# Side-chain replacements in a minibinder for Stress response regulator protein 1

The target was Stress response regulator protein 1.

Target sequence: MFSIILPRVAPLPGYTELAPPAQAVAAPVRSDALAGLRVLCVDNDEEILDGMRALLGRWQVQVITAATVDQALEKIAERPQVMLVDYHLHDRMDGLDALVALRDAAGYPLPGALLTADGRDELKRMARERGYRVLTKPIKPASLRAFLGALRDAQ

Starting binder: DLERLKREAERLVEELKELADELGDAEVRYRYERERMAFEIVRDIEDDDLTEEQYEDLAEALRRLIRGMREFIRAIRRALSQ

Modelled complex:
Amino acid sequence: MFSIILPRVAPLPGYTELAPPAQAVAAPVRSDALAGLRVLCVDNDEEILDGMRALLGRWQVQVITAATVDQALEKIAERPQVMLVDYHLHDRMDGLDALVALRDAAGYPLPGALLTADGRDELKRMARERGYRVLTKPIKPASLRAFLGALRDAQ
Amino acid sequence: DLERLKREAERLVEELKELADELGDAEVRYRYERERMAFEIVRDIEDDDLTEEQYEDLAEALRRLIRGMREFIRAIRRALSQ
Repeated sequence: MFSIILPRVAPLPGYTELAPPAQAVAAPVRSDALAGLRVLCVDNDEEILDGMRALLGRWQVQVITAATVDQALEKIAERPQVMLVDYHLHDRMDGLDALVALRDAAGYPLPGALLTADGRDELKRMARERGYRVLTKPIKPASLRAFLGALRDAQ
Repeated sequence: DLERLKREAERLVEELKELADELGDAEVRYRYERERMAFEIVRDIEDDDLTEEQYEDLAEALRRLIRGMREFIRAIRRALSQ
């Protein structure tokens, strides 16, 4: 649920996002700009989690991994700042429902994205209605880095 | 070295694709798609100027990928020979 809000004299809401204009394309997010960010990755495939750990580790992200929804709920205690949740978890709920459950369990603003190979407009609409973006697989490092950078900047 | 591990992982992804295409089995197709996605994540990681820890993380991710694909392919071929 990103929107572009043109500048005005009203005070900024506490958690309302201001979508920056897309004019700053000359400099990508530097590799150290994400250092220390705590990212919760939820995927039932350990090899995907390994890959995400290696990728995010390139940027010194503190990666929190969970293979199940119940593990992810336990990991909320580590206070993740962003969630990346696979849509097909093969668990008691799908990834979109998991994002909602994790947000509710956190009790603080916890932005995130749904990861899927399925780019259907319906799924994107459903995720947007819940306040989440969809990141389509295959996940490109530059795109993920930019997404995380934008979320960090919006806080 | 990482290039050797990447070449081996890529070879195994292609072998698993061929099996998925030949068999038409939904479970084999699903496993191939997840292995391919995991490989693509690590293949595209910028690997210049890696720290020692980053190098070992990437190498370990590739080794686990290779081991998992080898085990799955062997299980498929054993089942087909019976």

All structures and binding effects here were computed, and only experiments could confirm them.

## E35N and Q54Y

In the starting binder, the first reference, Glu35 on helix 2 lay near the target's like-charged Glu47, while Gln54 on helix 3 hydrogen-bonded to the target backbone at Gly57 and Arg58. Predicted affinity for the E35N/Q54Y variant fell sharply. No reliable binding arrangement emerged. Losing the glutamine's hydrogen bonds may have hurt, but the two replacements could not be separated.

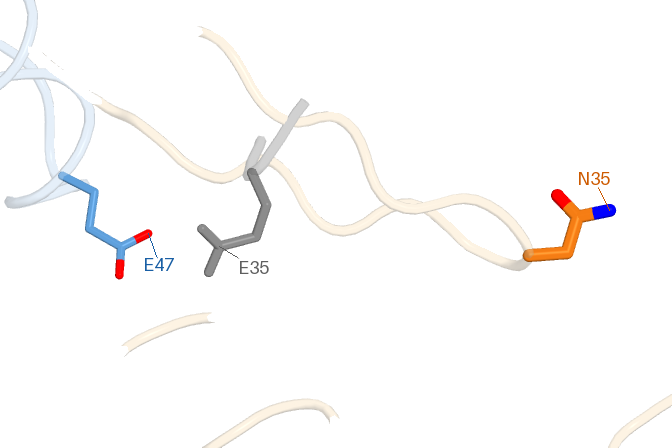
E35N near target Glu47, overlaid on the earlier design's pose, with the old side chain gray, the new one orange and target residues blue. Dashes in these pictures mark polar contacts in a single prediction; only those that persist from model to model count as bonds in the text.

## E60R

Glu60, on binder helix 3, had no lasting contact with the target. As a result of E60R, much predicted affinity was gained, and this variant became the reference. Arg60 only grazed the target's Asp50 and Arg53, but binder Val42, Asp57 and Leu58 now rested against target Gly51, Arg53 and Ala54, respectively. Despite some contacts lost elsewhere, removing a negative charge near Asp50 may have let the helices settle closer.

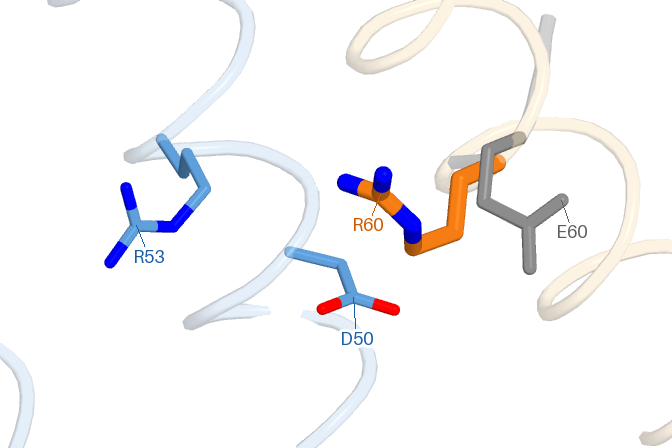
E60R with target Asp50 and Arg53.

## R34M

Arg34, on binder helix 2, formed a salt bridge with the target's Asp45. Applied to the reference, R34M strongly disfavored predicted binding. The variant had no dependable docked position. Methionine is long but uncharged, so it probably could not satisfy this acidic patch.

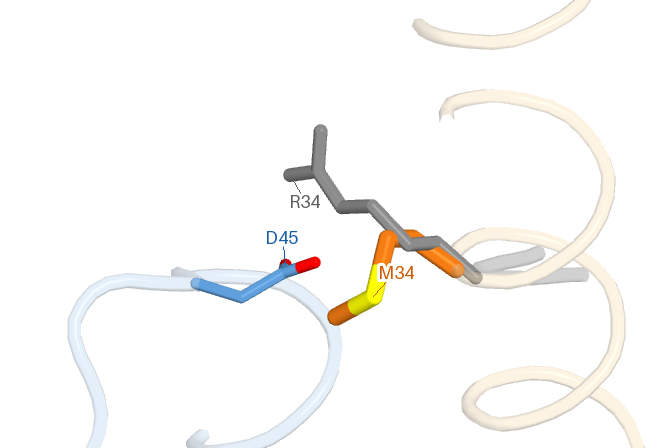
R34M with target Asp45.

## E40I

Glu40, on binder helix 2, lay against the target's Pro138. When placed in the reference, E40I shifted predicted binding very unfavorably. Isoleucine still touched Pro138, but the binder moved, and Val42, Asp57 and Leu58 lost the contacts gained with E60R. The branched side chain may have fitted only at the expense of packing elsewhere.

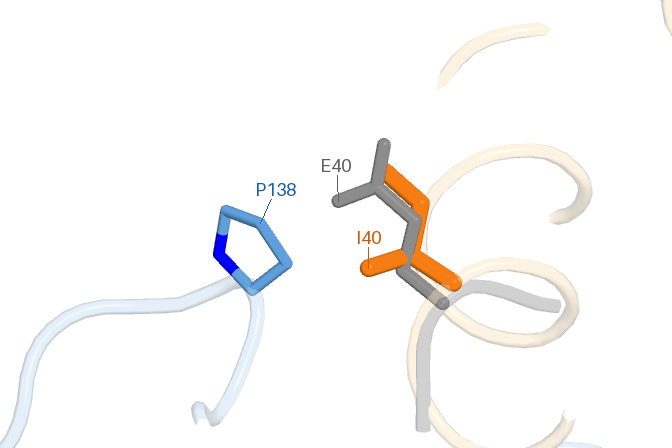
E40I with target Pro138.

## M37E and D48E

Met37, on binder helix 2, contacted the target's Ala117, Lys137 and Pro138. Asp48, in the following loop, held target Arg58 through a salt bridge and a backbone hydrogen bond. As for M37E with D48E, the binder ended up binding better in the prediction, and both were carried forward.

Glu37 touched target Ile48 and formed a salt bridge with Lys137, although it also approached the acidic Asp43 and Asp86. Binder Arg34 gained a salt bridge to target Asp43, while Glu48 merely brushed Arg58. The new charge pairs plausibly outweighed the weakened loop contact, though neither replacement was tested alone.

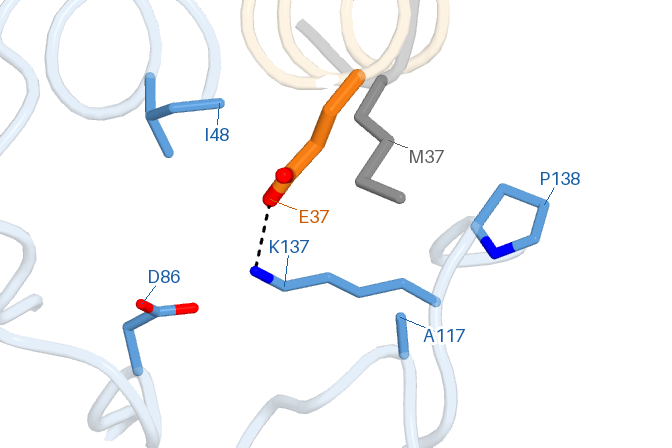
M37E with target Ile48, Asp86, Ala117, Lys137 and Pro138.

## A61E

Ala61, on binder helix 3, sat against the target's Asp50. According to the prediction, A61E made the binder much worse at holding the target. No convincing complex was found. Glutamate likely brought both excess bulk and a repelling charge to a tight spot.

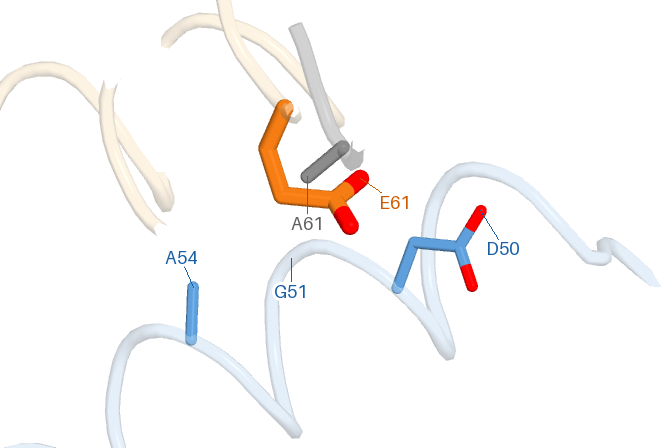
A61E with target Asp50, Gly51 and Ala54.

## D57Y

Asp57, on binder helix 3, leaned on the target's Arg53 and Ala54. Predicted affinity for the D57Y variant dropped steeply. Tyrosine touched the same residues, so the contacts did not explain the drop, although a negative charge may be useful beside Arg53.

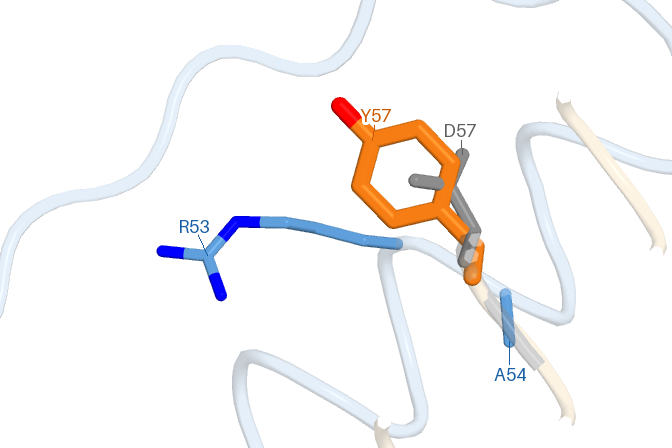
D57Y with target Arg53 and Ala54.

## L58W

Leu58, on binder helix 3, nestled against the target's Ala54. With L58W, a great deal of predicted affinity was lost. Tryptophan hardly reached Ala54, suggesting that its large, rigid ring could not occupy the space leucine had filled.

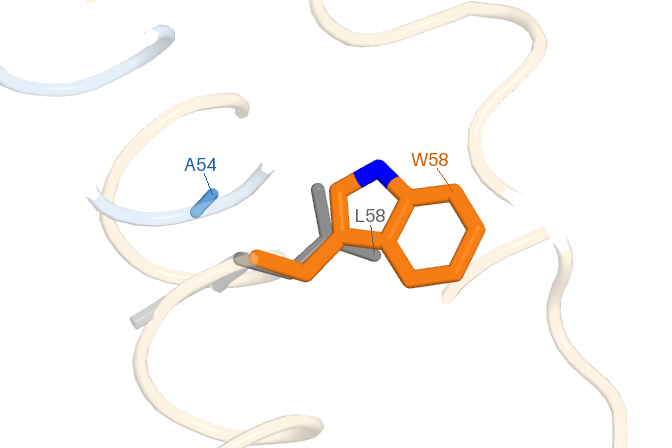
L58W with target Ala54.

## E53D

Glu53, on binder helix 3, made no persistent target contact. Applied to the reference, E53D was essentially neutral for predicted binding and was not kept. Aspartate also stayed clear of the target, so shortening the side chain presumably changed little.

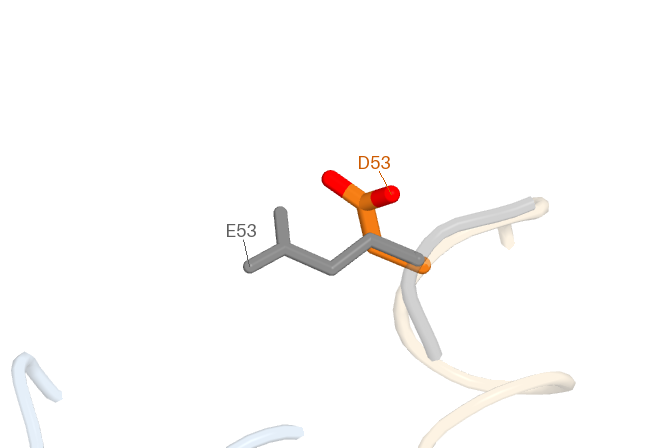
E53D, with no target residue close enough to draw.

## E37R

Binder Glu37 touched the target's Ile48 and paired with Lys137, close to Asp43 and Asp86. Introducing E37R shifted predicted binding heavily for the worse. Arginine lost the packing and the salt bridge and put a positive charge beside Lys137. That lysine apparently mattered more here than the nearby aspartates.

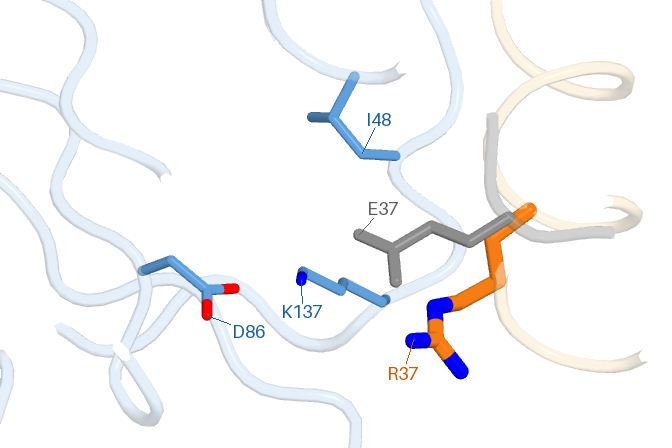
E37R with target Ile48, Asp86 and Lys137.

## E37D and L65V

Binder Glu37 bridged to the target's Lys137, and Leu65 on helix 3 rested on target Glu47. With E37D and L65V together, the binder ended up binding far worse in the prediction. It found no trustworthy placement. Both side chains were shorter and may have fallen short of their partners, but this variant could not apportion the loss.

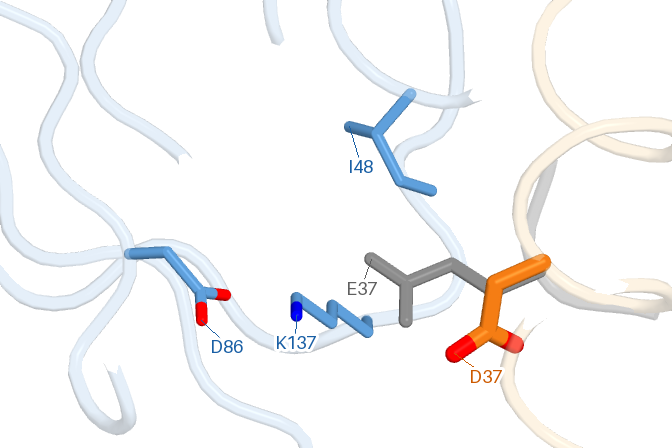
E37D overlaid on the earlier design's pose, with target Ile48, Asp86 and Lys137.

## E35K

Glu35, on binder helix 2, still faced the negative charge of the target's Glu47. According to the prediction, E35K made the binder better at holding the target, and this variant became the reference. Lys35 lay along Glu47 and formed a salt bridge with it, so turning repulsion into attraction was the likely reason. Binder Tyr30 also gained packing with target His90, and Arg34 a hydrogen bond to target Asn44, while Val42 left target Gly51.

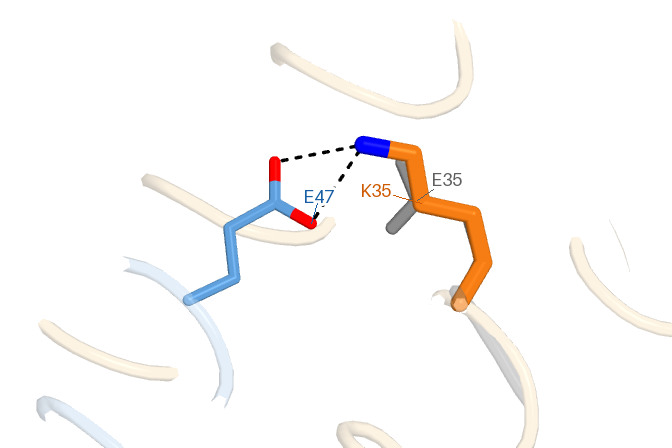
E35K with target Glu47.

## Q54K and R64K

On binder helix 3, Gln54 hydrogen-bonded to the backbone of target Gly57, while Arg64 lay across target Glu47 and Asp50, forming a salt bridge with the latter. Predicted affinity for the Q54K/R64K variant went down. Lys54 touched Gly57 without the hydrogen bond, and Lys64 kept the salt bridge but not the packing. Binder Asp57 and Leu58 also left target Ala54. Either replacement could have loosened this helix, and a new salt bridge from binder Asp44 to target Lys140 evidently did not compensate.

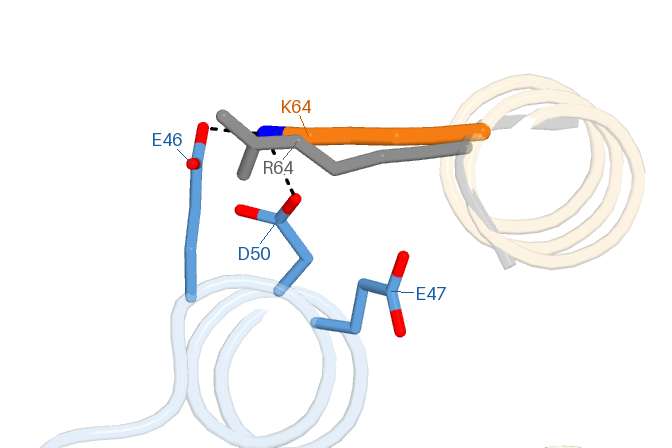
R64K with target Glu46, Glu47 and Asp50.

## E10R

Glu10, on binder helix 1, had no regular contact with the target. As a result of E10R, predicted affinity was neither clearly gained nor lost, and the reference stood. Arg10 also remained outside the interface, probably too distant for the charge reversal to matter.

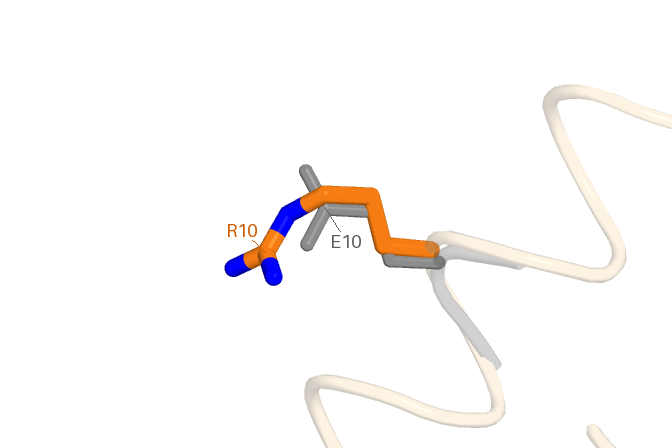
E10R, with no target residue near enough to show.

## E37D

In the reference, which now carried Lys35, binder Glu37 still touched target Ile48 and bridged to Lys137. Applied alone, E37D was roughly neutral for predicted binding and was not adopted. Asp37 touched Lys137 without a salt bridge, but it no longer crowded the target's Asp43 and Asp86, and binder Arg64 gained a salt bridge to target Glu46. These changes may have balanced out. The result cast suspicion on L65V in the earlier pair, although that variant had lacked Lys35.

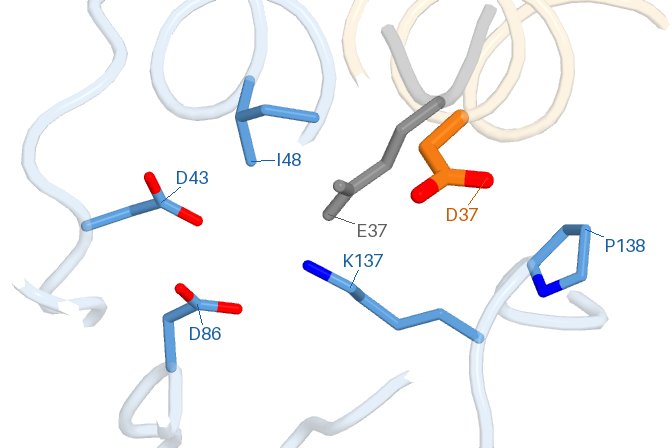
E37D with target Asp43, Ile48, Asp86, Lys137 and Pro138.

## D49E and L50M

In the binder's loop, Asp49 skimmed the target's Arg58 and Leu50 pressed against it. When placed in the reference, D49E and L50M left predicted binding about where it was, and neither was kept. Glu49 and Met50 made much the same contacts, probably because each preserved the character of the original side chain.

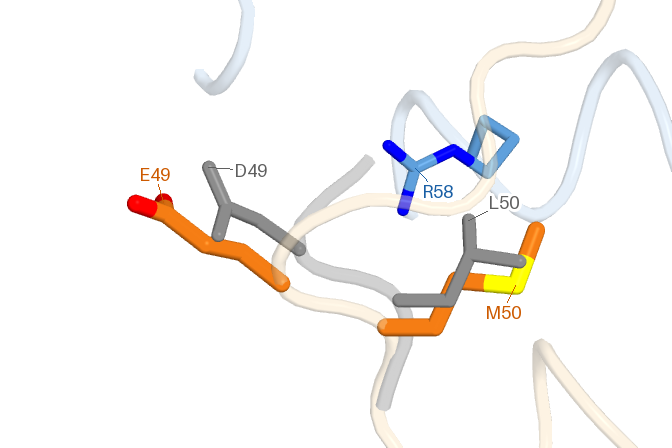
L50M and D49E with target Arg58.

## The resulting binder

The best design carried E35K, M37E, D48E and E60R. It had a confidently modelled interface and was predicted to bind far better than the starting binder.

Final binder: DLERLKREAERLVEELKELADELGDAEVRYRYERKREAFEIVRDIEDEDLTEEQYEDLARALRRLIRGMREFIRAIRRALSQ

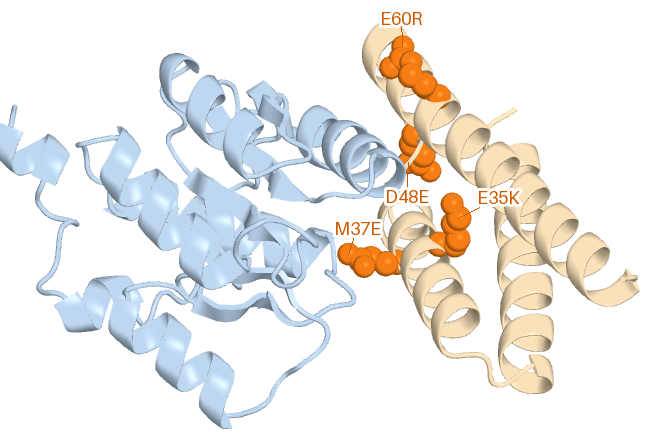
The final complex, with the target pale blue, the binder pale orange and side chains that differ from the start as orange spheres.

## What this target wants from a binder

The predictions favored positive binder residues along the target's acidic face: Arg34 by Asp43 and Asp45, Lys35 by Glu47, and Arg60 and Arg64 near Asp50. Binder position 37 faced target Lys137 and suited an acid, with glutamate retained and aspartate comparable once Lys35 was present.

The predictions also favored a snug fit, with small Ala61 against target Asp50, Asp57 and Leu58 by target Ala54, and Glu40 on target Pro138. Binder Gln54 and Leu65 seemed worth preserving, though they were only replaced in pairs. Other modelled contacts went untested, including Tyr30 on target His90, Ala38 on Ile48, and Ile41 and Ile45 around Leu55. The binder's loop held target Arg58 through backbone hydrogen bonds and a hydrophobic residue at position 50.

The changes to avoid, according to the predictions, were removing the charge at binder position 34, or placing arginine at 37, isoleucine at 40, large aromatic rings at 57 or 58, or an acid at 60 or 61. The replacements at positions 10 and 53, clear of the target, made little predicted difference.